Minibinder design against an HxlR-type helix-turn-helix protein

The target is an HTH hxlR-type domain-containing protein from Alphaproteobacteria. Its site spans helices, strands and loops, and the binder is a 67-residue miniprotein that meets it with two helices.

Target sequence, possibly one domain of the protein: MEATPTNRMKDWKAQASDLSQCPVRQVLDHVSAKWPVLILMELEQGPVRFNALLRALPDISKRMLTQSLRNLERDGIVRREVFDTKPPSVCYSLTELGEGFLPHLLAMVDWAEKGMPHIAAARAAFDRA

Starting binder: SNKPYKRAIKNLKYFKKELKVVKEEYKAAKKSGKASKEELKAYRDEIKELKALIKLVEAKIARMEAQ

This is the structural model for those sequences.
């Protein structure tokens, strides 16, 4: 029996003594938050130094970048790598799990880009009513 | 499997590309006359870090190729 969106929601609700363990809610933390999404896109090509991430995302604070990377590392999506330069250089890269996640995330981004003119038109129509 | 070798080659390519970008940004910031002393130092420190990373990764690649 193939899982459908409706059946999947029922399964999760039936087991929901602690909704924080719901896969959908946990994944949404990564997708619904701007900074995790943008950070993962920056890591696609290889290891990126902390300061390079700050430059690539000029509107992120140092505190927010640090926390976002820590969360992604905790989830096993990003790897923190320390190179033995003097002083040590810290780089971040995608794990195998992160590399598997990124194509799905990029598909959602692509949908959003293509859909934005229609969303904007719908918002304008709604706001006029 | 040669995954560590392929990753080291990829890292080297990326760090060299990044070094080129940072050097160009430093030159532009210096030429503008608008960058603070601290901003220019940050660029110089970053260039130094990237050169050290490249040297470290080149040494790693050389060790892998000698095996």
């Amino acid at each position: 029996m193939e899982a459908t969106p409706t059946n999947r929601m029922k399964d999760w609700k039936a087991q929901a003594s602690d909704l924080s363990q719901c896969p959908v809610r946990q994944v949404l933390d990564h997708v619904s938050a701007k900074w995790p999404v943008l950070i993962l896109m920056e890591l696609e090509q290889g290891p990126v130094r902390f300061n390079a991430l700050l430059r690539a995302l000029p509107d992120i604070s140092k505190r927010m970048l640090t926390q976002s990377l820590r969360n992604l590392e905790r989830d096993g999506i990003v790897r923190r790598e320390v190179f033995d330069t003097k002083p040590p250089s810290v780089c971040y890269s995608l794990t195998e799990l992160g590399e598997g996640f990124l194509p799905h995330l990029l598909a959602m981004v692509d949908w959003a880009e293509k859909g934005m003119p229609h969303i904007a038109a719908a918002r304008a129509a709604f706001d006029r009513a | 499997s040669n995954k560590p070798y392929k990753r080291a080659i990829k890292n080297l390519k990326y760090f060299k590309k990044e070094l080129k970008v940072v050097k160009e940004e430093y030159k532009a910031a210096k030429k503008s006359g608008k960058a603070s002393k601290e901003e220019l130092k940050a660029y110089r420190d970053e260039i130094k870090e990237l050169k050290a990373l490249i040297k470290l990764v080149e040494a790693k690649i050389a060790r892998m190729e000698a095996q």

The site includes the target's nonpolar Pro47, Phe83 and Cys91 and its positively charged Arg49 and Arg55. All structures and binding effects here, however plausible, are computed rather than measured. Each round makes substitutions in the baseline, the best binder so far.

Round 1. In simulations of the complex, N11Y/E46D is predicted to bind more favorably than the starting design and becomes the baseline. On helix 1, Asn11 touches only the target's Pro47, whereas tyrosine also reaches Glu81, Phe83 and Cys91. On helix 2, the shorter Asp46 keeps the salt bridges to target Arg49 and Arg55. The ring's wider coverage is a likely benefit, though neither substitution is tested alone.

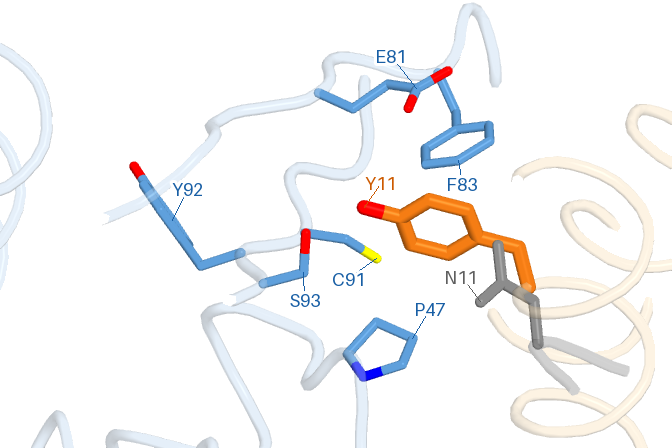
N11Y, with the old side chain in gray, the new one in orange, and target residues including Pro47, Glu81, Phe83 and Cys91 in blue. Each close-up shows one of several predicted models, with close polar atoms joined by dashes; a bond that most other predictions lack is treated as absent in the text.

Round 2. A42Y/D46I/E49Q/L56H is worth a look, because it is predicted to impair binding severely. On helix 2, Tyr42 gains a hydrogen bond to target Arg55, and His56 extends from target Asp84 to Phe83 and Thr85. However, neutral Ile46 and Gln49 give up their salt bridges to the target's arginines, which probably outweighs those gains.

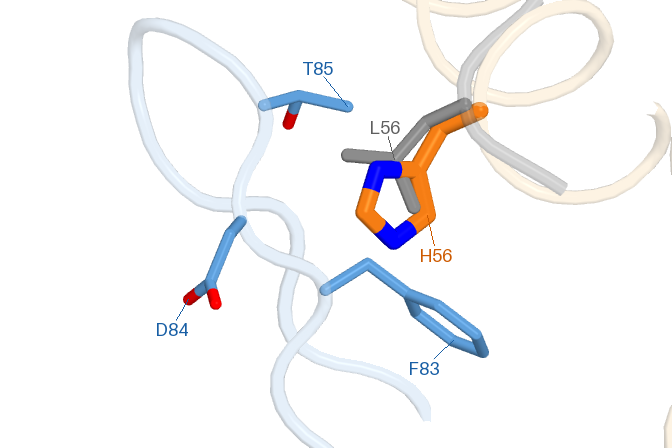
L56H beside target Phe83, Asp84 and Thr85.

Round 3. Variant Y11N/F15W/E49D is modelled as strongly affinity-lowering. Trp15 adds a hydrogen bond to the backbone of target Pro47, but Asn11 retreats to Pro47 alone. Asp49 keeps its charge yet loses the salt bridge to target Arg49 and the hydrogen bond to Ser89, suggesting that glutamate's extra length matters here.

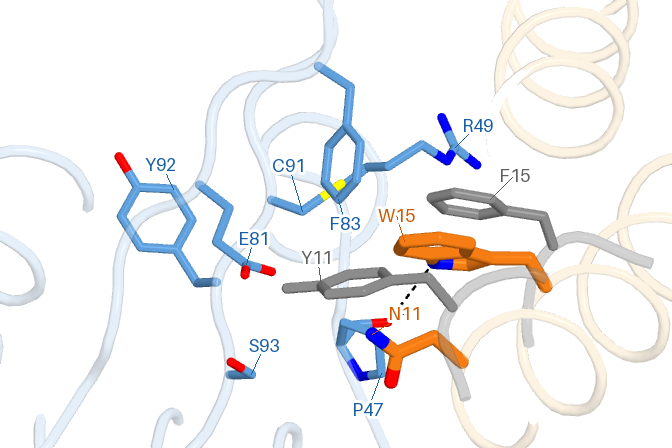
Y11N/F15W near target Pro47, Glu81, Phe83 and Cys91.

Round 4. Against the baseline, R7Q/Y14W/L50E roughly ties on predicted affinity and is not kept. Gln7 sheds both a salt bridge to target Glu81 and a close approach to the like-charged Arg79. Trp14 shifts from the target's Val48 and Arg49 toward Gln45 and Gly46. Glu50 pairs with target Arg49, while the binder's Glu18 loses that pairing. Gains and losses may cancel.

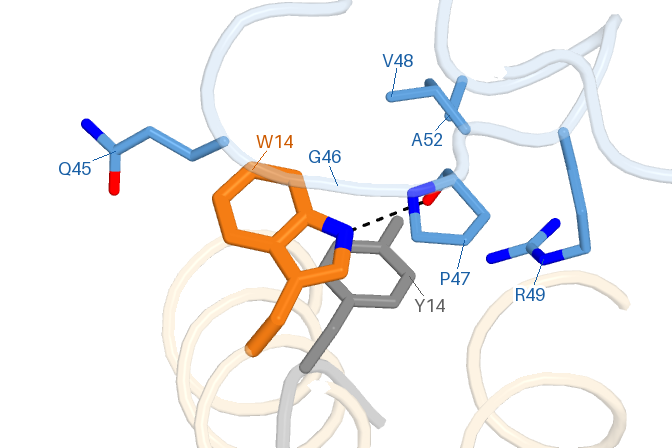
Y14W along the target stretch from Gln45 to Arg49.

Round 5. In simulations, R7L/Y11L/E18S/L53M is predicted to bind far less favorably than the baseline. Leu7 and Ser18 make no lasting contact, removing salt bridges to target Glu81 and Arg49. Leu11 keeps the target's Pro47 and Phe83 but misses Glu81 and Cys91, and Met53 loses target Thr85. Weaker charge pairing and thinner packing may both contribute.

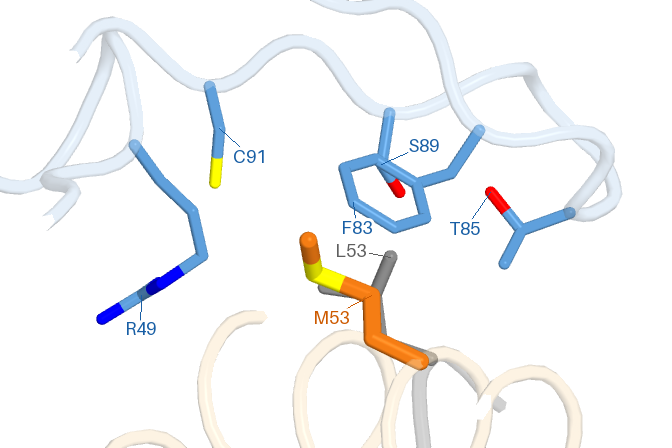
L53M among target Arg49, Phe83, Thr85 and Ser89.

Round 6. R7S/L50H/L53Y merits a look, because it sharply impairs predicted binding. The variant cannot be placed reliably on the target, so there are no new contacts to explain the result. In the baseline, both leucines rest against target Arg49, and Leu53 also meets Phe83, Thr85 and Ser89. Rigid, more polar rings may fit that space poorly.

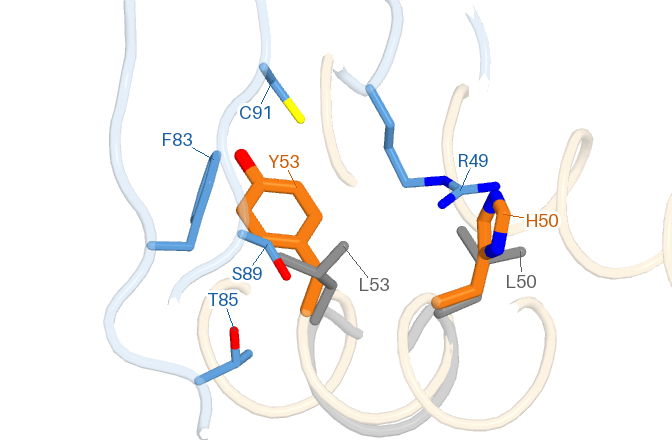
L50H/L53Y laid onto the baseline's pose, near target Arg49, Phe83, Thr85 and Ser89.

Round 7. Variant E49V/L56F is computed to be strongly affinity-lowering. Valine can form neither the salt bridge to target Arg49 nor the hydrogen bond to Ser89. Phe56 trades target Asp84 for Phe83, and the binder's Arg7 loses its bridge to target Glu81. The missing glutamate is a plausible cause, consistent with rounds 2 and 3.

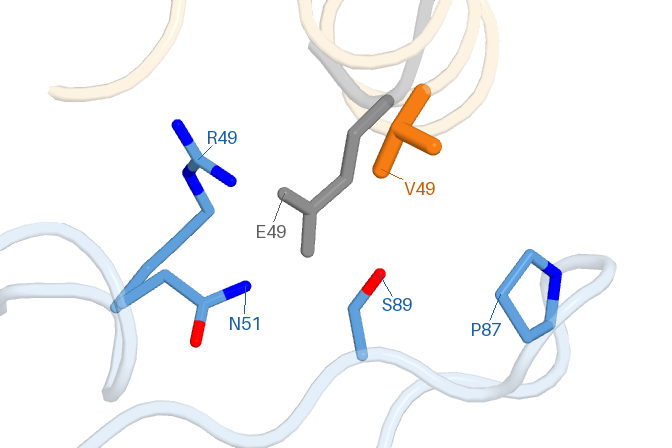
E49V near target Arg49, Asn51, Pro87 and Ser89.

Round 8. Y14A/E18D/L56I/K60R wins on predicted affinity and becomes the baseline. Where Lys60 only grazes target Glu81, arginine forms a salt bridge and lies against Phe83, which Ile56 now touches too. Helix 1 gives up contacts: Ala14 retains only target Pro47, and Asp18 and Arg7 lose their salt bridges. The added grip from helix 2 may more than compensate.

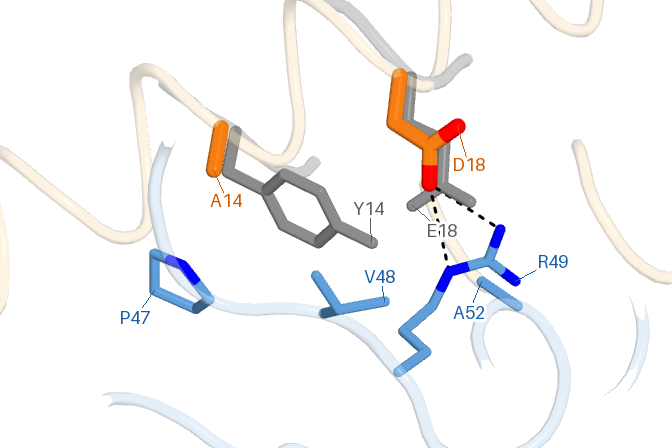
Y14A/E18D beside target Pro47, Val48 and Arg49.

Round 9. In simulations, A8N/K23Q/E25L is computed to bind more favorably than the baseline and replaces it. None of these helix 1 positions holds a steady contact beforehand, and afterward only Leu25 brushes target Arg55. Elsewhere, Asp18 gains a salt bridge to target Arg55, Asp46 a hydrogen bond to target Asn51, and Tyr11 packing against target Cys91. The benefit may be indirect, since the substituted residues' own contacts do not explain it.

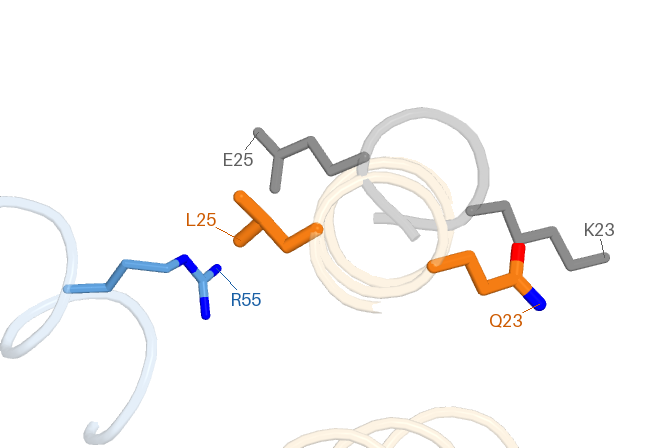
K23Q/E25L shown with target Arg55.

Round 10. R7F/K10R/F15V/R60L is worth a look, because it impairs modelled binding. Phe7 finds the target's Pro47 and Glu81, but the smaller Val15 loses touch with target Arg49, Phe83 and Cys91. Arg10 and Leu60 lack the earlier salt bridges to target Glu99 and Glu81, respectively. The new ring apparently cannot cover these losses.

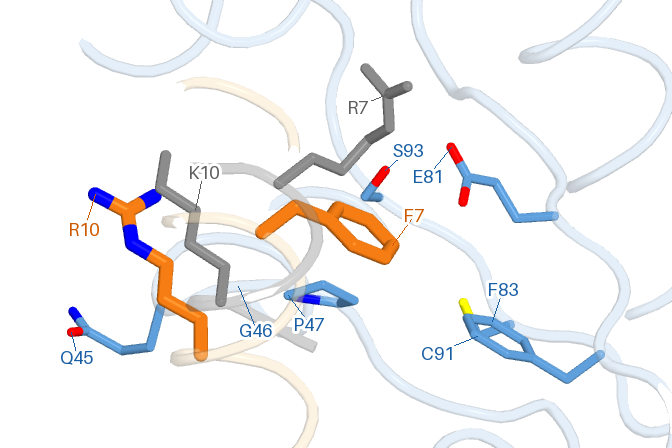
R7F/K10R near target Gln45, Gly46, Pro47 and Glu81.

Round 11. Variant K10Y/Y11Q/E49R/L50V is predicted to be strongly affinity-lowering. The binder's new Arg49 sits near the target's own Arg49, turning a salt bridge into likely repulsion. Tyr10 loses the bridge to target Glu99, and Gln11 keeps a hydrogen bond to target Glu81 but no longer covers Cys91. Val50 preserves leucine's contact with target Arg49.

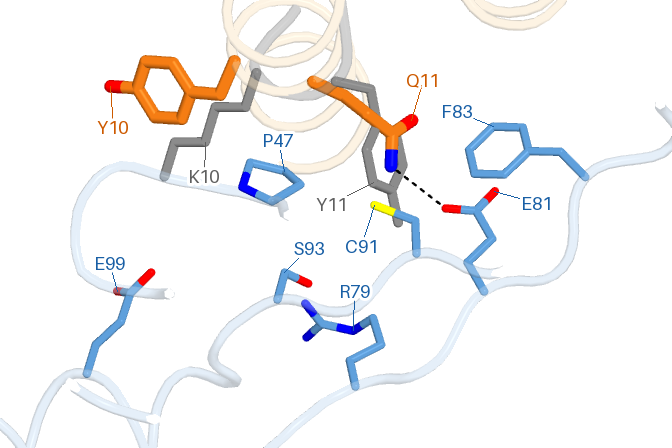
K10Y/Y11Q with target Pro47, Glu81, Phe83 and Glu99.

Round 12. Against the baseline, D18Q/D46P/E49D/L53Q loses heavily on computed affinity. Binder positions 18, 46 and 49 all forfeit their salt bridges to the target's arginines. Proline may also distort helix 2, and Gln53, despite a new hydrogen bond to target Ser89, puts a polar side chain against Phe83.

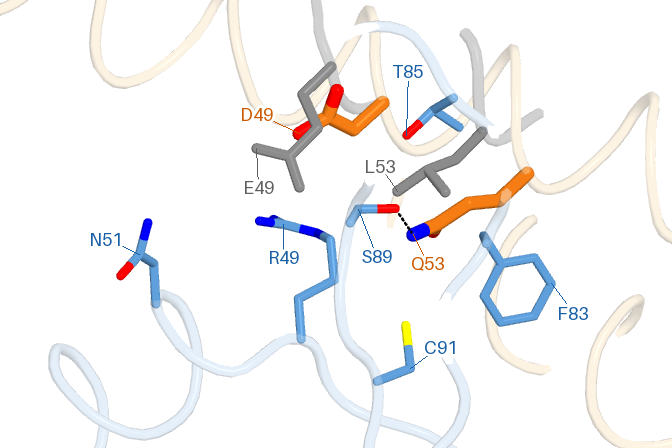
E49D/L53Q among target Arg49, Phe83, Thr85 and Ser89.

Round 13. In simulations, R7V/F15N is predicted to bind less favorably than the baseline. Val7 loses contact with target Arg79, while Asn15 leaves target Phe83 and only skims Arg49 and Cys91. The binder's Lys10 and Tyr11 also lose polar contacts. As in round 10, removing the ring at 15 is a likely cost, though position 7 changes both times.

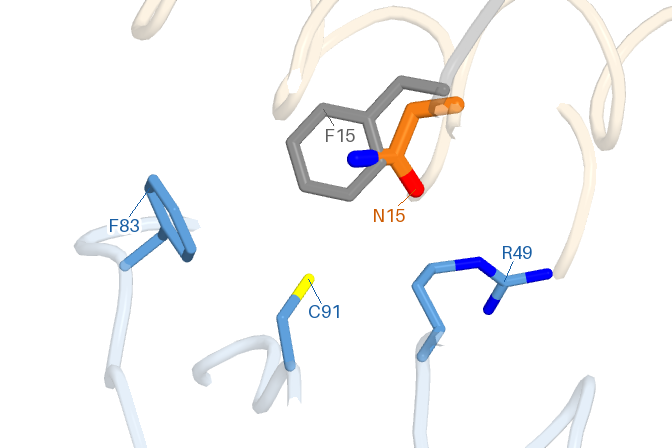
F15N beside target Arg49, Phe83 and Cys91.

Round 14. K10S/D18E/E49L/L50Q deserves a look, because it is expected to weaken binding. Ser10 loses the bridge to target Glu99, Glu18 pairs only with target Arg55, and Leu49 exchanges its polar contacts for packing against target Pro87. Gln50 adds a hydrogen bond to target Arg49, probably a poor replacement for the lost charge pairs.

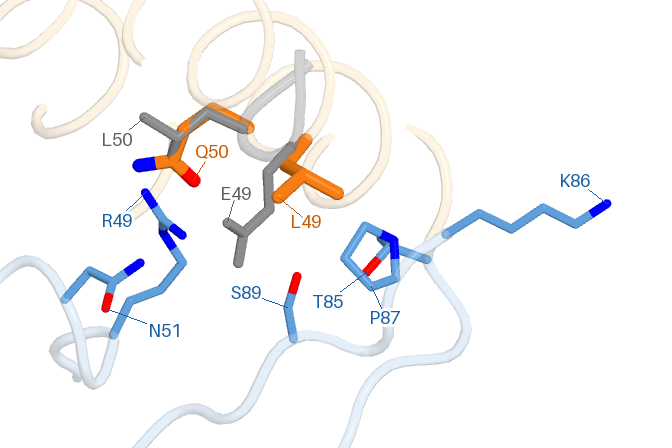
E49L/L50Q near target Arg49, Pro87 and Ser89.

Round 15. Variant K3Y/K10H/A14G/L50R is modelled as strongly affinity-lowering. No dependable bound arrangement emerges, so any explanation rests on the baseline's contacts. The substitutions remove the lysines that pair with target Glu96 and Glu99 and put a positive charge beside target Arg49. Glycine also lacks alanine's methyl group near target Pro47 and may loosen helix 1.

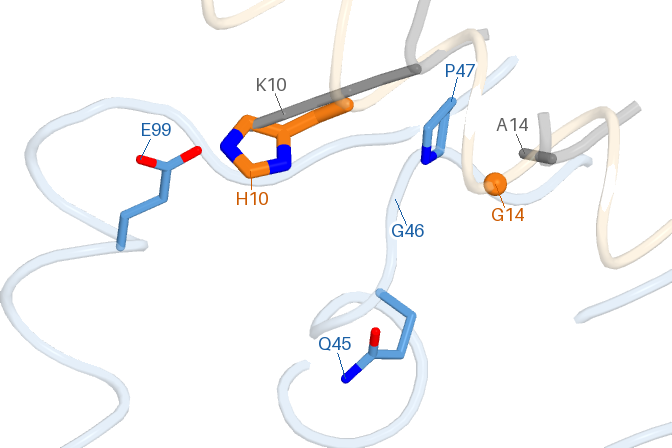
K10H/A14G with target Gln45, Gly46, Pro47 and Glu99.

Round 16. Against the baseline, R7Q/Y43H/K51R/E58Q about ties on predicted affinity and is not carried forward. Gln7 leaves target Arg79 and hydrogen-bonds to Ser93. The three helix 2 positions make no stable target contact before or after. Together with round 4, this suggests that arginine is dispensable at binder position 7.

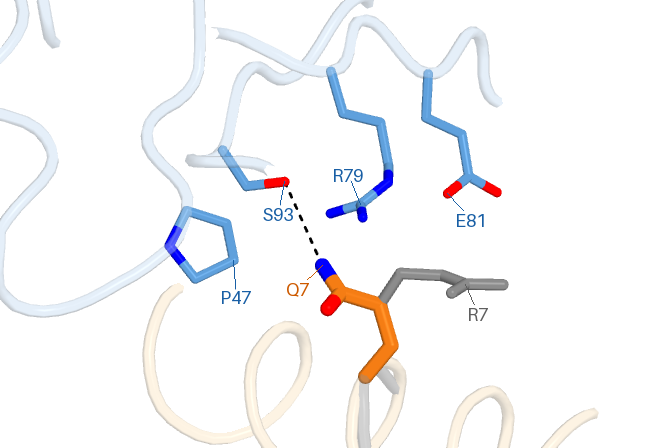
R7Q near target Arg79, Glu81 and Ser93.

Round 17. In simulations, K3Y/Y11K is computed to bind far less favorably than the baseline. Tyr3 loses the salt bridge to target Glu96. Lys11 gains one to target Glu81 but abandons Phe83 and Cys91. A charge pair seems not to replace the ring's broad packing, although the loss at position 3 may share responsibility.

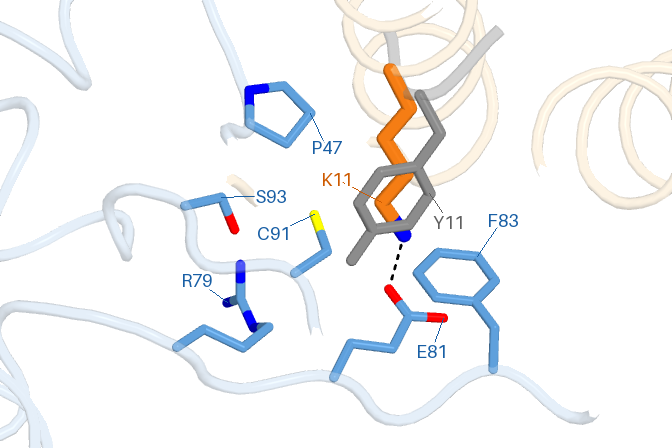
Y11K among target Pro47, Glu81, Phe83 and Cys91.

The best design overall comes from round 9 and carries A8N/N11Y/Y14A/E18D/K23Q/E25L/E46D/L56I/K60R, accumulated in rounds 1, 8 and 9. It is predicted to bind far better than the starting design, with a confidently modelled interface.

Final binder: SNKPYKRNIKYLKAFKKDLKVVQELYKAAKKSGKASKEELKAYRDDIKELKALIKIVEARIARMEAQ

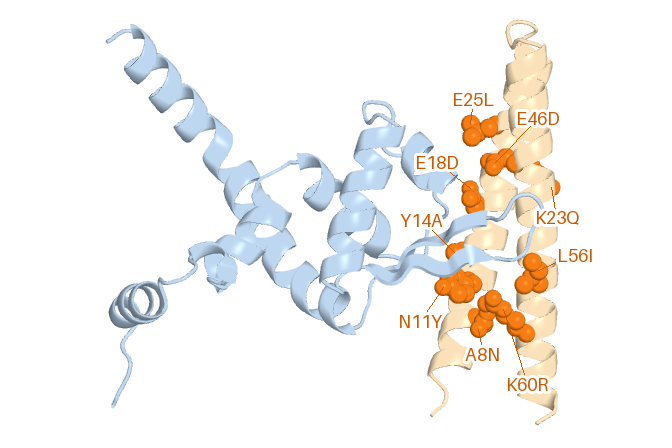
The final complex, with the target in pale blue, the binder in pale orange, and side chains that differ from the start as orange spheres.

The predictions favor a binder that covers the target's Pro47, Phe83 and Cys91 with aromatic rings, specifically Tyr11 and Phe15, while Leu53 fits among target Arg49, Phe83, Thr85 and Ser89. They also favor acids facing target Arg49 and Arg55: aspartate serves at binder positions 18 and 46, while 49 appears to need glutamate's reach. Around these, the binder's Lys3, Lys10 and Arg60 complement target Glu96, Glu99 and Glu81. Binder positions 7 and 14 look more flexible, accepting glutamine and either alanine or tryptophan, respectively, and 50 accommodates leucine or glutamate.

Because substitutions always come in groups, each preference is an inference. Taken together, the predictions argue against removing the binder's rings at 11 and 15, replacing Leu53, neutralizing Asp46, shortening or neutralizing Glu49, and bringing positive charge close to the target's Arg49.